The target is a PqqD family protein from an Ilumatobacteraceae bacterium.

Target sequence: MTAERRLPATMPRKRDQVMVAEFDTELVVLVPEHRQAHHLDDGLSLVLDSCDGETPTAQIVTEVTDGTGETVRDVERWLAGSIEVLHNLNMLEADAAWTSAD

Starting antibody Fv, numbered sequentially along each chain: VH: QVQLVQSGAEVKKPGASVKVSCKASGYLSILDYINWVRQAPGQGLEWMGWIYPGNGRTNYAQKVQGRVTMTADTSTSTAYMDLRSLRSDDTAVYYCARTIILVGGLDSRYKDVWGQGTTVTVSS VL: DIVMTQTPLSLSVTPGQPASISCKSSQSVVRPNGPTRLYWYLQKPGQPPQLLIYEVSNRYSGVPDRFSGSGSGTDFTLKISRVEAEDVGIYYCMQGSFSPYTFGQGTKVEIK

Predicted structure:
């Protein structure tokens, strides 16, 4: 049984220090500390595009639920998991509210 | 459920511009891309490009690059395709299509919804 | 640009009989880090295209199980196990793996 993840009230903010290039629908992100580029899949690319530090996470959950027909719980888990991946790749500004679920 | 409604038919002269709108009845989410596809009379389908409504990122087919601008207004859930310097071979039905991309960790059904089409006729 | 070549371009079928449409790409449409974005659409007379098969072999919601897709690399096939009157129209394959996205020429399916 996976522990429940918590979404922050607003989307985290992408670090100013990462450099982003577009590859069709996907993003390629250079994280300075890694000295390598990360090719994000579509889902992570779209979530990173939304990491403005301002957009309410509830708004994203509502819109994605409406568009996909998935349950609120499943969309919340997906969004939290995506943010965790981006955080672990060091692409987001630190947010003490974030914890890895496991 | 979610419908895409496009603007009405247009008749234009060569050299003019046309702007086609595509309104979604529901929300456009961060998982949406809006594709534009055209079909000349009696011909097959031709992809023109896509726009990501979330931040305005676009990708245009080379054949129309320089003449096309795709935009979106998320507050009205409306996408636009502006094609400039029209030629007679731009005569076609123009479709918008909403695609939700499947993502890892979300067990959603694929979604692909097309507008009704907008006929653009370019003649001198 | 990746050219998608469909065969046959026209097909006349007795109701209840099978149909098979080939789609060949000029180069591989397999993505190194994601699913192959190979789609099949049906355009019925006077209608916009509608999705039948996504990512090679997955039936779109509401599509009958008489439709099946298969293939890999450059060679893809749509099969209809028993053609019905409602299946009339033009079938297109499309690759969405590499920009610019490209469609096949279309295959017109008619009932005898």
């Amino acid at each position: 049984m996976t522990a429940e993840r918590r979404l922050p009230a607003t989307m985290p903010r992408k670090r100013d220090q990462v450099m982003v290039a577009e590859f069709d629908t996907e993003l390629v992100v250079l994280v300075p500390e890694h000295r390598q580029a990360h090719h994000l899949d579509d889902g992570l690319s779209l979530v990173l595009d939304s990491c403005d530090g301002e957009t309410p996470t509830a708004q994203i959950v509502t819109e994605v639920t409406d568009g996909t027909g998935e349950t609120v719980r499943d969309v919340e888990r997906w969004l939290a998991g995506s943010i965790e991946v981006l955080h672990n790749l060091n692409m987001l500004e630190a947010d003490a509210a974030w914890t890895s679920a496991d | 459920q979610v419908q895409l409604v496009q603007s009405g038919a247009e008749v234009k002269k060569p050299g003019a511009s046309v702007k086609v709108s595509c309104k979604a009845s529901g929300y456009l989410s961060i998982l949406d891309y809006i594709n534009w596809v055209r079909q000349a009379p009696g011909q097959g389908l031709e992809w023109m490009g896509w726009i990501y409504p979330g931040n305005g990122r676009t990708n245009y087919a080379q054949k129309v690059q320089g003449r096309v601008t795709m935009t979106a207004d998320t507050s009205t859930s409306t996408a636009y395709m502006d094609l400039r310097s029209l030629r007679s071979d731009d005569t076609a039905v123009y479709y918008c299509a909403r695609t939700i991309i499947l993502v890892g960790g979300l067990d959603s059904r694929y979604k692909d919804v097309w507008g009704q089409g907008t006929t653009v006729t370019v003649s001198s | 640009d990746i050219v998608m070549t469909q065969t046959p371009l026209s097909l006349s079928v007795t109701p209840g009989q099978p149909a098979s449409i080939s789609c060949k790409s000029s180069q591989s449409v397999v993505r190194p880090n994601g699913p192959t974005r190979l789609y099949w659409y049906l355009q019925k007379p006077g209608q916009p295209p509608q999705l039948l098969i996504y990512e090679v072999s997955n039936r779109y919601s509401g599509v009958p199980d008489r439709f099946s897709g298969s293939g890999s690399g450059t060679d893809f096939t749509l099969k209809i196990s028993r053609v019905e009157a409602e299946d009339v129209g033009i079938y297109y394959c499309m690759q969405g793996s590499f920009s610019p996205y490209t469609f096949g020429q279309g295959t017109k399916v008619e009932i005898k």

Every structure and outcome here is computed, and none of these binders has been made or tested.

With lysine in place of heavy-chain Arg57 and aspartate in place of Arg98, is binding increased, decreased or unchanged?

Prediction: Greatly decreased, so the starting design remains the template. Arg57 forms a salt bridge with target Asp49 and hydrogen-bonds to the backbone of target Asp24, while Arg98 only grazes the target. The candidate cannot be placed reliably. Lysine may be unable to span both partners, although the charge reversal at 98 could also be responsible.

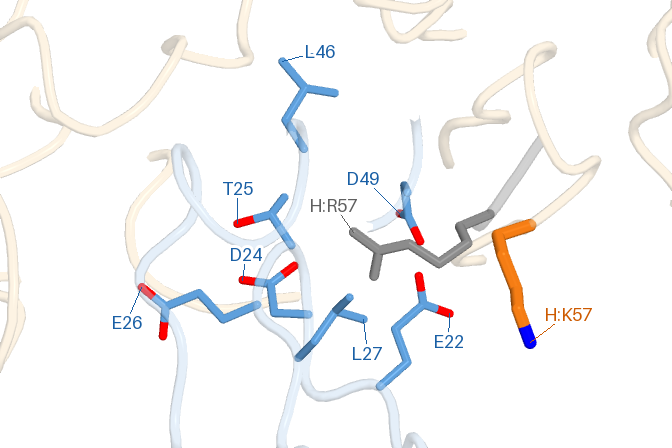
Lysine in place of heavy-chain Arg57 near target Glu22, Asp24 and Asp49, with the old side chain gray, the new one orange and target residues blue. In every panel, a dashed line is a polar contact in that particular model; only those that persist from model to model count as bonds in the text.

Suppose the heavy chain takes valine in place of Leu31, leucine in place of Tyr52, glutamine in place of Ile100 and methionine in place of Gly105. Is that an upgrade?

Prediction: More of a wash, and the template stays. Val31 trades target Trp78 for Leu46, Gly67 and Thr68. Gln100 hydrogen-bonds to the target backbone and Met105 reaches target Trp78, but position 52 loses target Leu46 and Asp49. Gains and losses may cancel.

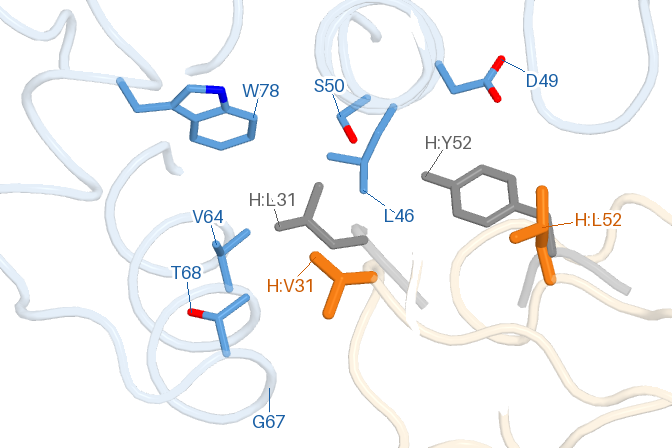
Valine and leucine in place of heavy-chain Leu31 and Tyr52, near target Leu46, Asp49 and Val64.

Should a candidate with alanine in place of light-chain Asn33 and isoleucine in place of Arg37 bind worse than the template?

Prediction: Yes, far worse, and no dependable pose emerges. Asn33 is peripheral, but Arg37 pairs with target Asp24 and Asp42. Putting a hydrocarbon between these acids is the likelier cause.

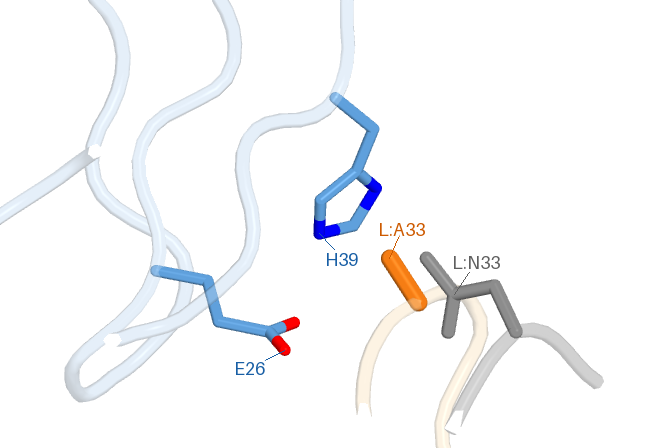
Alanine in place of light-chain Asn33, near target Glu26 and His39.

Is the binder better with heavy-chain threonine in place of Ser29, leucine in place of Ile30, histidine in place of Tyr33 and alanine in place of Gly104?

Prediction: No, much poorer, and its placement is uncertain. In the template, Ile30 lies against target Val47 and Ile60, and Tyr33 against target Thr25 and Leu46. Reshaping these side chains may spoil the fit, but no single replacement can be blamed.

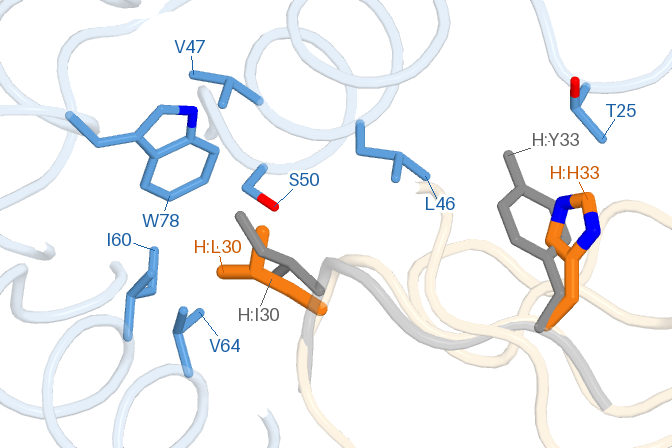
Leucine and histidine in place of heavy-chain Ile30 and Tyr33, overlaid on the earlier pose near target Thr25, Leu46 and Ile60.

Would heavy-chain threonine in place of Ser29, proline in place of Ile101 and leucine in place of Val103 be a gain or a loss?

Prediction: A gain, and this becomes the template. The three positions still meet target Glu63, Asp42 and Trp78, respectively, while heavy-chain Ile30 gains a backbone hydrogen bond to target Glu63. Proline may steady CDR-H3 and leucine may suit the indole ring, though their contributions cannot be separated.

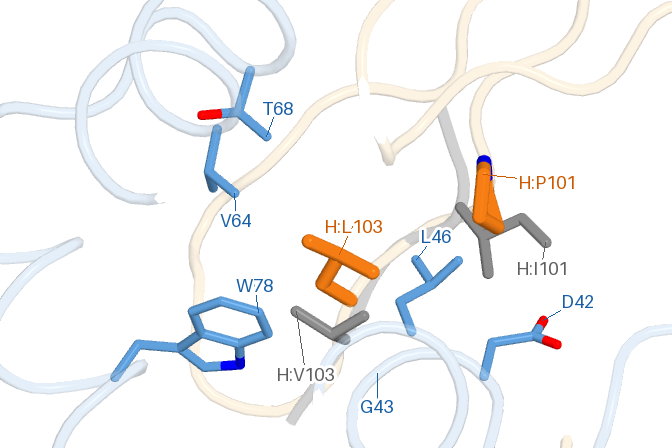
Leucine and proline in place of heavy-chain Val103 and Ile101, near target Asp42 and Trp78.

How does binding change with asparagine in place of heavy-chain Tyr27, threonine in place of heavy-chain Trp50 and glutamate in place of light-chain Asn33?

Prediction: It decreases sharply. The smaller heavy-chain residues give up hydrogen bonds and packing, Tyr27's with target Asp66 and Trp50's around target Asp24. Light-chain Glu33 still touches target His39 but loses the bond to its backbone. Losing both aromatic rings probably matters.

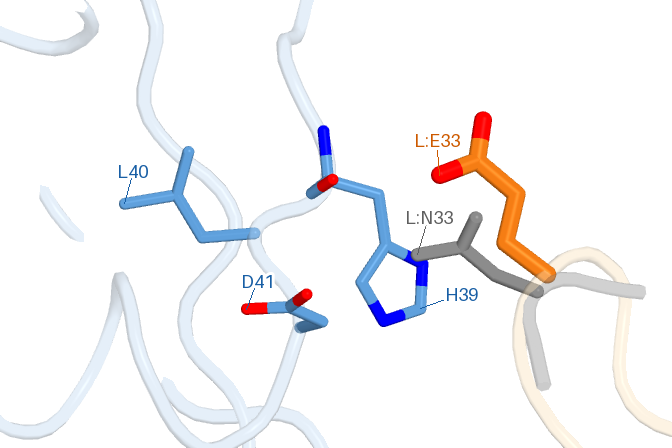
Glutamate in place of light-chain Asn33, near target His39 and Asp41.

Suppose the heavy chain carries leucine in place of Thr29, aspartate in place of Asn59, phenylalanine in place of Leu106 and arginine in place of Asp107. An upgrade?

Prediction: No, a large downgrade, with a shifted pose. Asp59 turns a hydrogen bond with target Asp24 into a likely repulsion, and Leu29 lets go of target Glu63. Phe106 still meets target Trp78 and Arg107 removes a like charge near target Glu70, but apparently neither compensates.

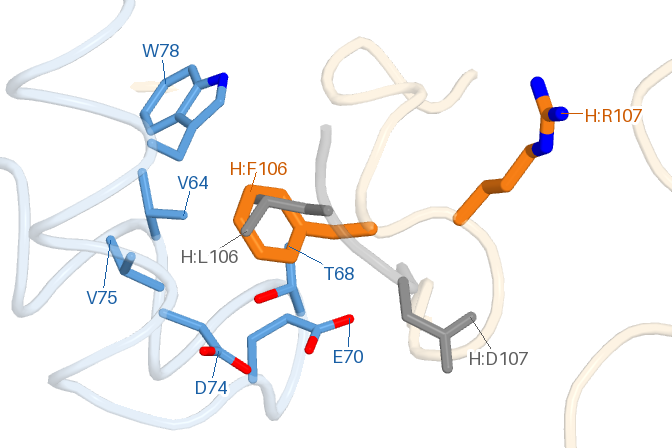
Phenylalanine and arginine in place of heavy-chain Leu106 and Asp107, near target Glu70, Val75 and Trp78.

Should heavy-chain proline in place of Thr29, tyrosine in place of Leu31 and proline in place of Ser108 weaken binding?

Prediction: Yes, greatly. Positions 29 and 108 now only brush target Glu63 and Thr68. Tyr31 keeps target Val64 and reaches Leu46 and Glu63, but leaves Gly67. Two rigid prolines and a bulky ring may distort the loops.

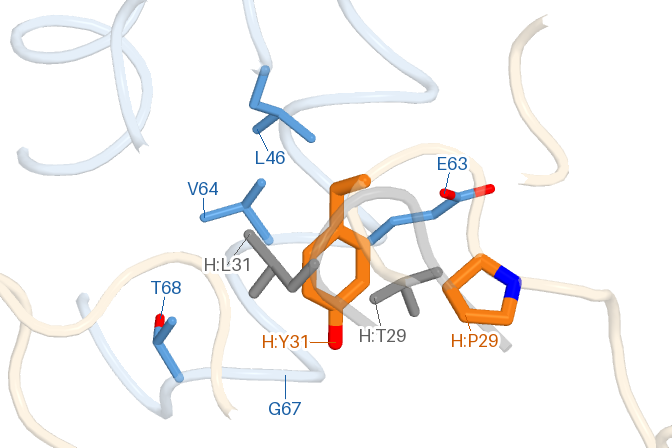
Tyrosine and proline in place of heavy-chain Leu31 and Thr29, near target Leu46, Glu63 and Val64.

Does heavy-chain serine in place of Thr29, with isoleucine in place of both Pro101 and Leu103, make a better binder?

Prediction: No, a far poorer one. All three keep their partners, target Glu63, Asp42 and Trp78, so their own contacts do not explain it. Elsewhere, heavy-chain Tyr33 and Gly104 lose hydrogen bonds to target Thr25 and Trp78, suggesting a change in how the loops sit.

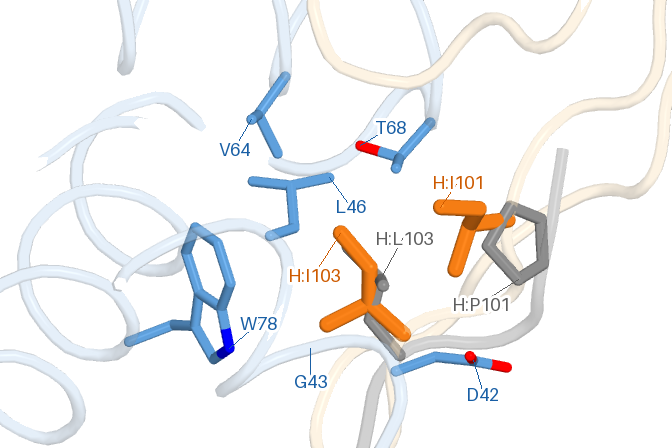
Isoleucine in place of heavy-chain Leu103 and Pro101, near target Asp42 and Trp78.

Take lysine in place of heavy-chain Tyr52 and Gly54, tyrosine in place of light-chain Asn33 and lysine in place of light-chain Arg37. Gain or loss?

Prediction: A gain, and the new template. Lys54 forms a salt bridge with target Glu63 where glycine offered nothing, while Lys52 leaves target Leu46. In the light chain, Tyr33 rests against target His39, and Lys37 keeps the bridge to target Asp42 but not Asp24. Extra positive charge plausibly suits this acidic surface.

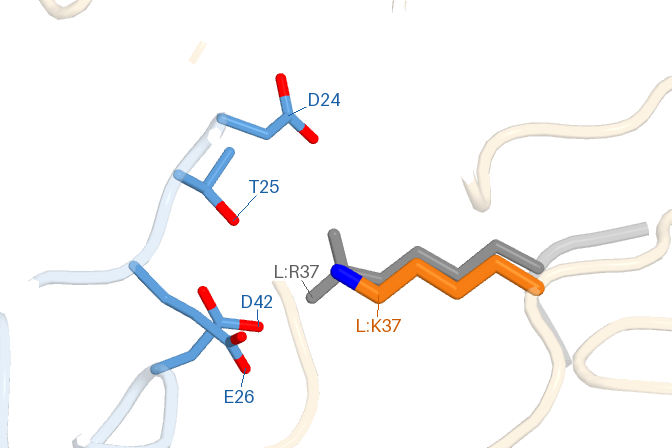
Lysine in place of light-chain Arg37, near target Asp24, Thr25 and Asp42.

Classify the effect of heavy-chain aspartate in place of Thr29, valine in place of Ile30 and leucine in place of Lys111, plus glycine in place of light-chain Lys37.

Prediction: Binding is greatly decreased, and the pose moves. Asp29 sets a negative charge beside target Glu63, and the shorter Val30 loses target Leu46. Removing the lysines costs a hydrogen bond to target Gly67 and the bridge to target Asp42. Each could contribute.

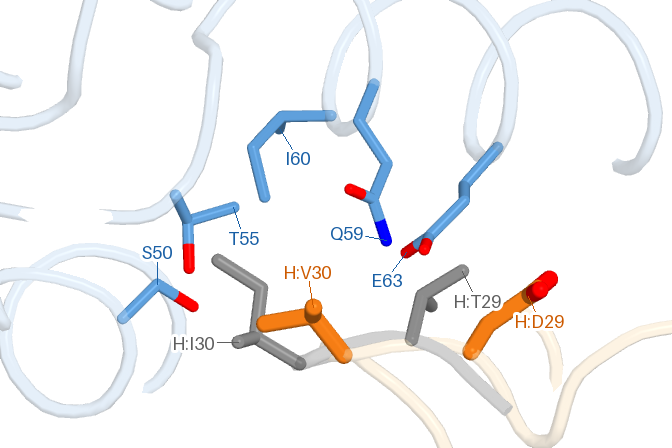
Valine and aspartate in place of heavy-chain Ile30 and Thr29, near target Ile60 and Glu63, with the old binder overlaid on the new pose.

Would lysine in place of heavy-chain Leu103 and glutamate in place of light-chain Arg31 be an upgrade?

Prediction: No, a downgrade. Lys103 abandons target Gly43 and Trp78, a patch that seems to prefer a hydrophobic partner. Glu31 puts a like charge beside target Glu26, where arginine makes a salt bridge.

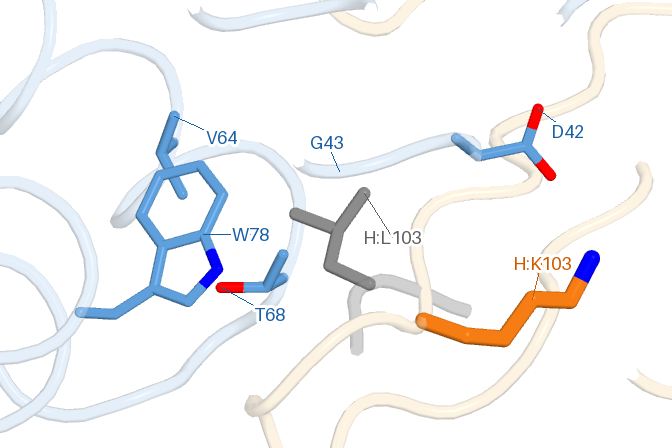
Lysine in place of heavy-chain Leu103, near target Asp42, Gly43 and Trp78.

Should tryptophan in place of heavy-chain Gly105 and glycine in place of light-chain Arg31 bind worse than the template?

Prediction: Yes, worse. Trp105 settles against target Trp78, but heavy-chain Gly104 loses its backbone hydrogen bond there, and the bridge to target Glu26 disappears. The added ring apparently cannot repay those losses.

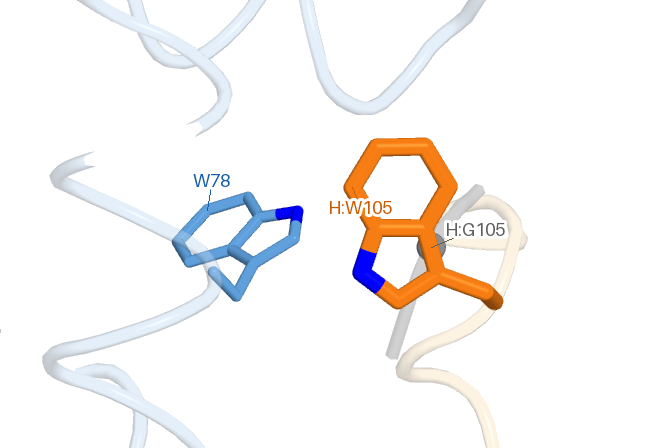
Tryptophan in place of heavy-chain Gly105, beside target Trp78.

Is the binder better with heavy-chain arginine in place of Asn55, tyrosine in place of Ile100 and glycine in place of Leu103, plus asparagine in place of light-chain Tyr33?

Prediction: No, poorer. Arg55 gains a bridge to target Asp49, Asn33 bonds to the backbone of target His39, and Tyr100 keeps target Gly67. Gly103, however, has no side chain to cover target Trp78, which may outweigh the gains.

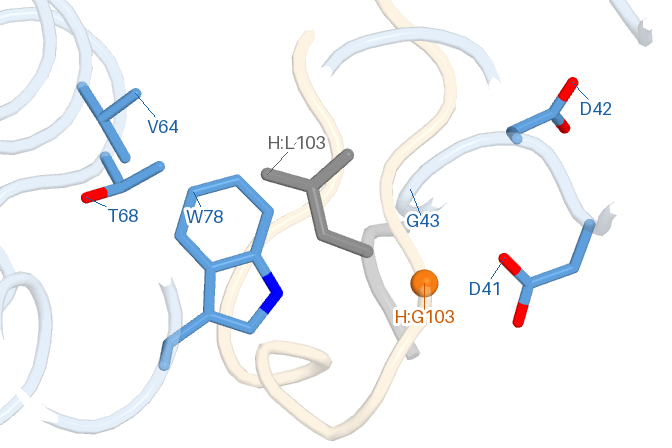
Glycine in place of heavy-chain Leu103, near target Gly43 and Trp78.

Would heavy-chain valine in place of Leu31 and isoleucine in place of Leu102 be a gain or a loss?

Prediction: A gain, and this becomes the template. Val31 keeps target Leu46, Val64 and Gly67, and position 102 still only skims target Asp42. The benefit may be indirect: heavy-chain Ile30 picks up target Val64, Leu103 reaches target Asp42, and Lys111 bonds to the backbone of target Thr68.

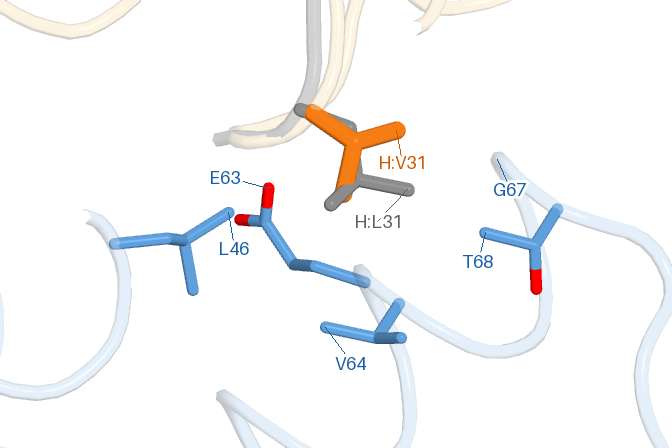
Valine in place of heavy-chain Leu31, near target Leu46, Val64 and Gly67.

Classify the effect of heavy-chain leucine in place of Val31, phenylalanine in place of Tyr33 and isoleucine in place of Gly104, plus lysine in place of light-chain Arg31.

Prediction: Binding is about unchanged, and the template stays. Leu31 loses target Leu46, but Phe33 still meets target Thr25, Ile104 keeps the backbone bond to target Trp78, and Lys31 still pairs with target Glu26. The essential chemistry appears preserved.

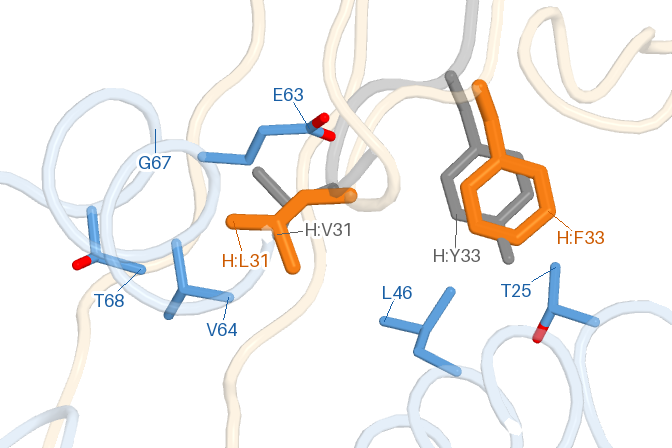
Leucine and phenylalanine in place of heavy-chain Val31 and Tyr33, near target Thr25, Leu46 and Val64.

The best design is that last template, predicted to bind far better than the start and with a confidently modelled interface. It carries heavy-chain Thr29, Val31, Lys52, Lys54, Pro101, Ile102 and Leu103, and light-chain Tyr33 and Lys37.

Final sequence: VH: QVQLVQSGAEVKKPGASVKVSCKASGYLTIVDYINWVRQAPGQGLEWMGWIKPKNGRTNYAQKVQGRVTMTADTSTSTAYMDLRSLRSDDTAVYYCARTIPILGGLDSRYKDVWGQGTTVTVSS VL: DIVMTQTPLSLSVTPGQPASISCKSSQSVVRPYGPTKLYWYLQKPGQPPQLLIYEVSNRYSGVPDRFSGSGSGTDFTLKISRVEAEDVGIYYCMQGSFSPYTFGQGTKVEIK

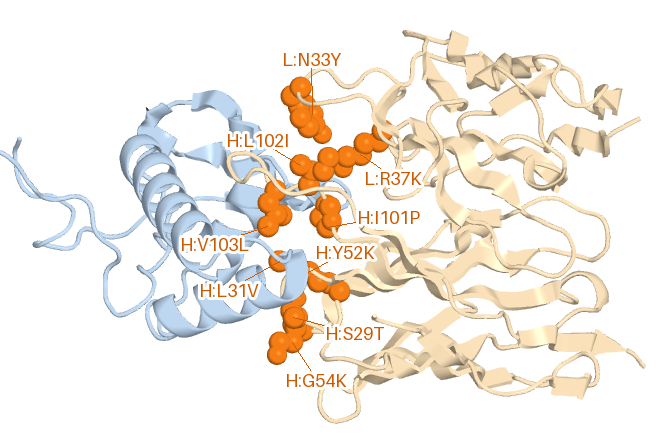
The final complex, with the target pale blue, the binder pale orange and side chains that differ from the start as orange spheres.

The predictions favor hydrophobic packing bordered by positive charge, although replacements always came in groups, so each preference is an inference. Heavy-chain Ile30 and a valine or leucine at 31 cover the patch around target Leu46, Ile60 and Val64. Leu103 and Leu106, in a loop containing Pro101, cover target Trp78.

Around target Asp24 and Thr25, the predictions favor an aromatic ring at heavy-chain 33 and hydrogen bonds from heavy-chain Trp50 and Asn59 and light-chain Tyr101. Basic side chains suit the target's acids: heavy-chain Lys54 for Glu63, heavy-chain Arg57 for Glu22 and Asp49, and arginine or lysine at light-chain 31 and 37 for Glu26 and Asp42. They disfavor acids at heavy-chain 29 and 59 or light-chain 31, removing the light-chain positive charges, and lysine or glycine at heavy-chain 103.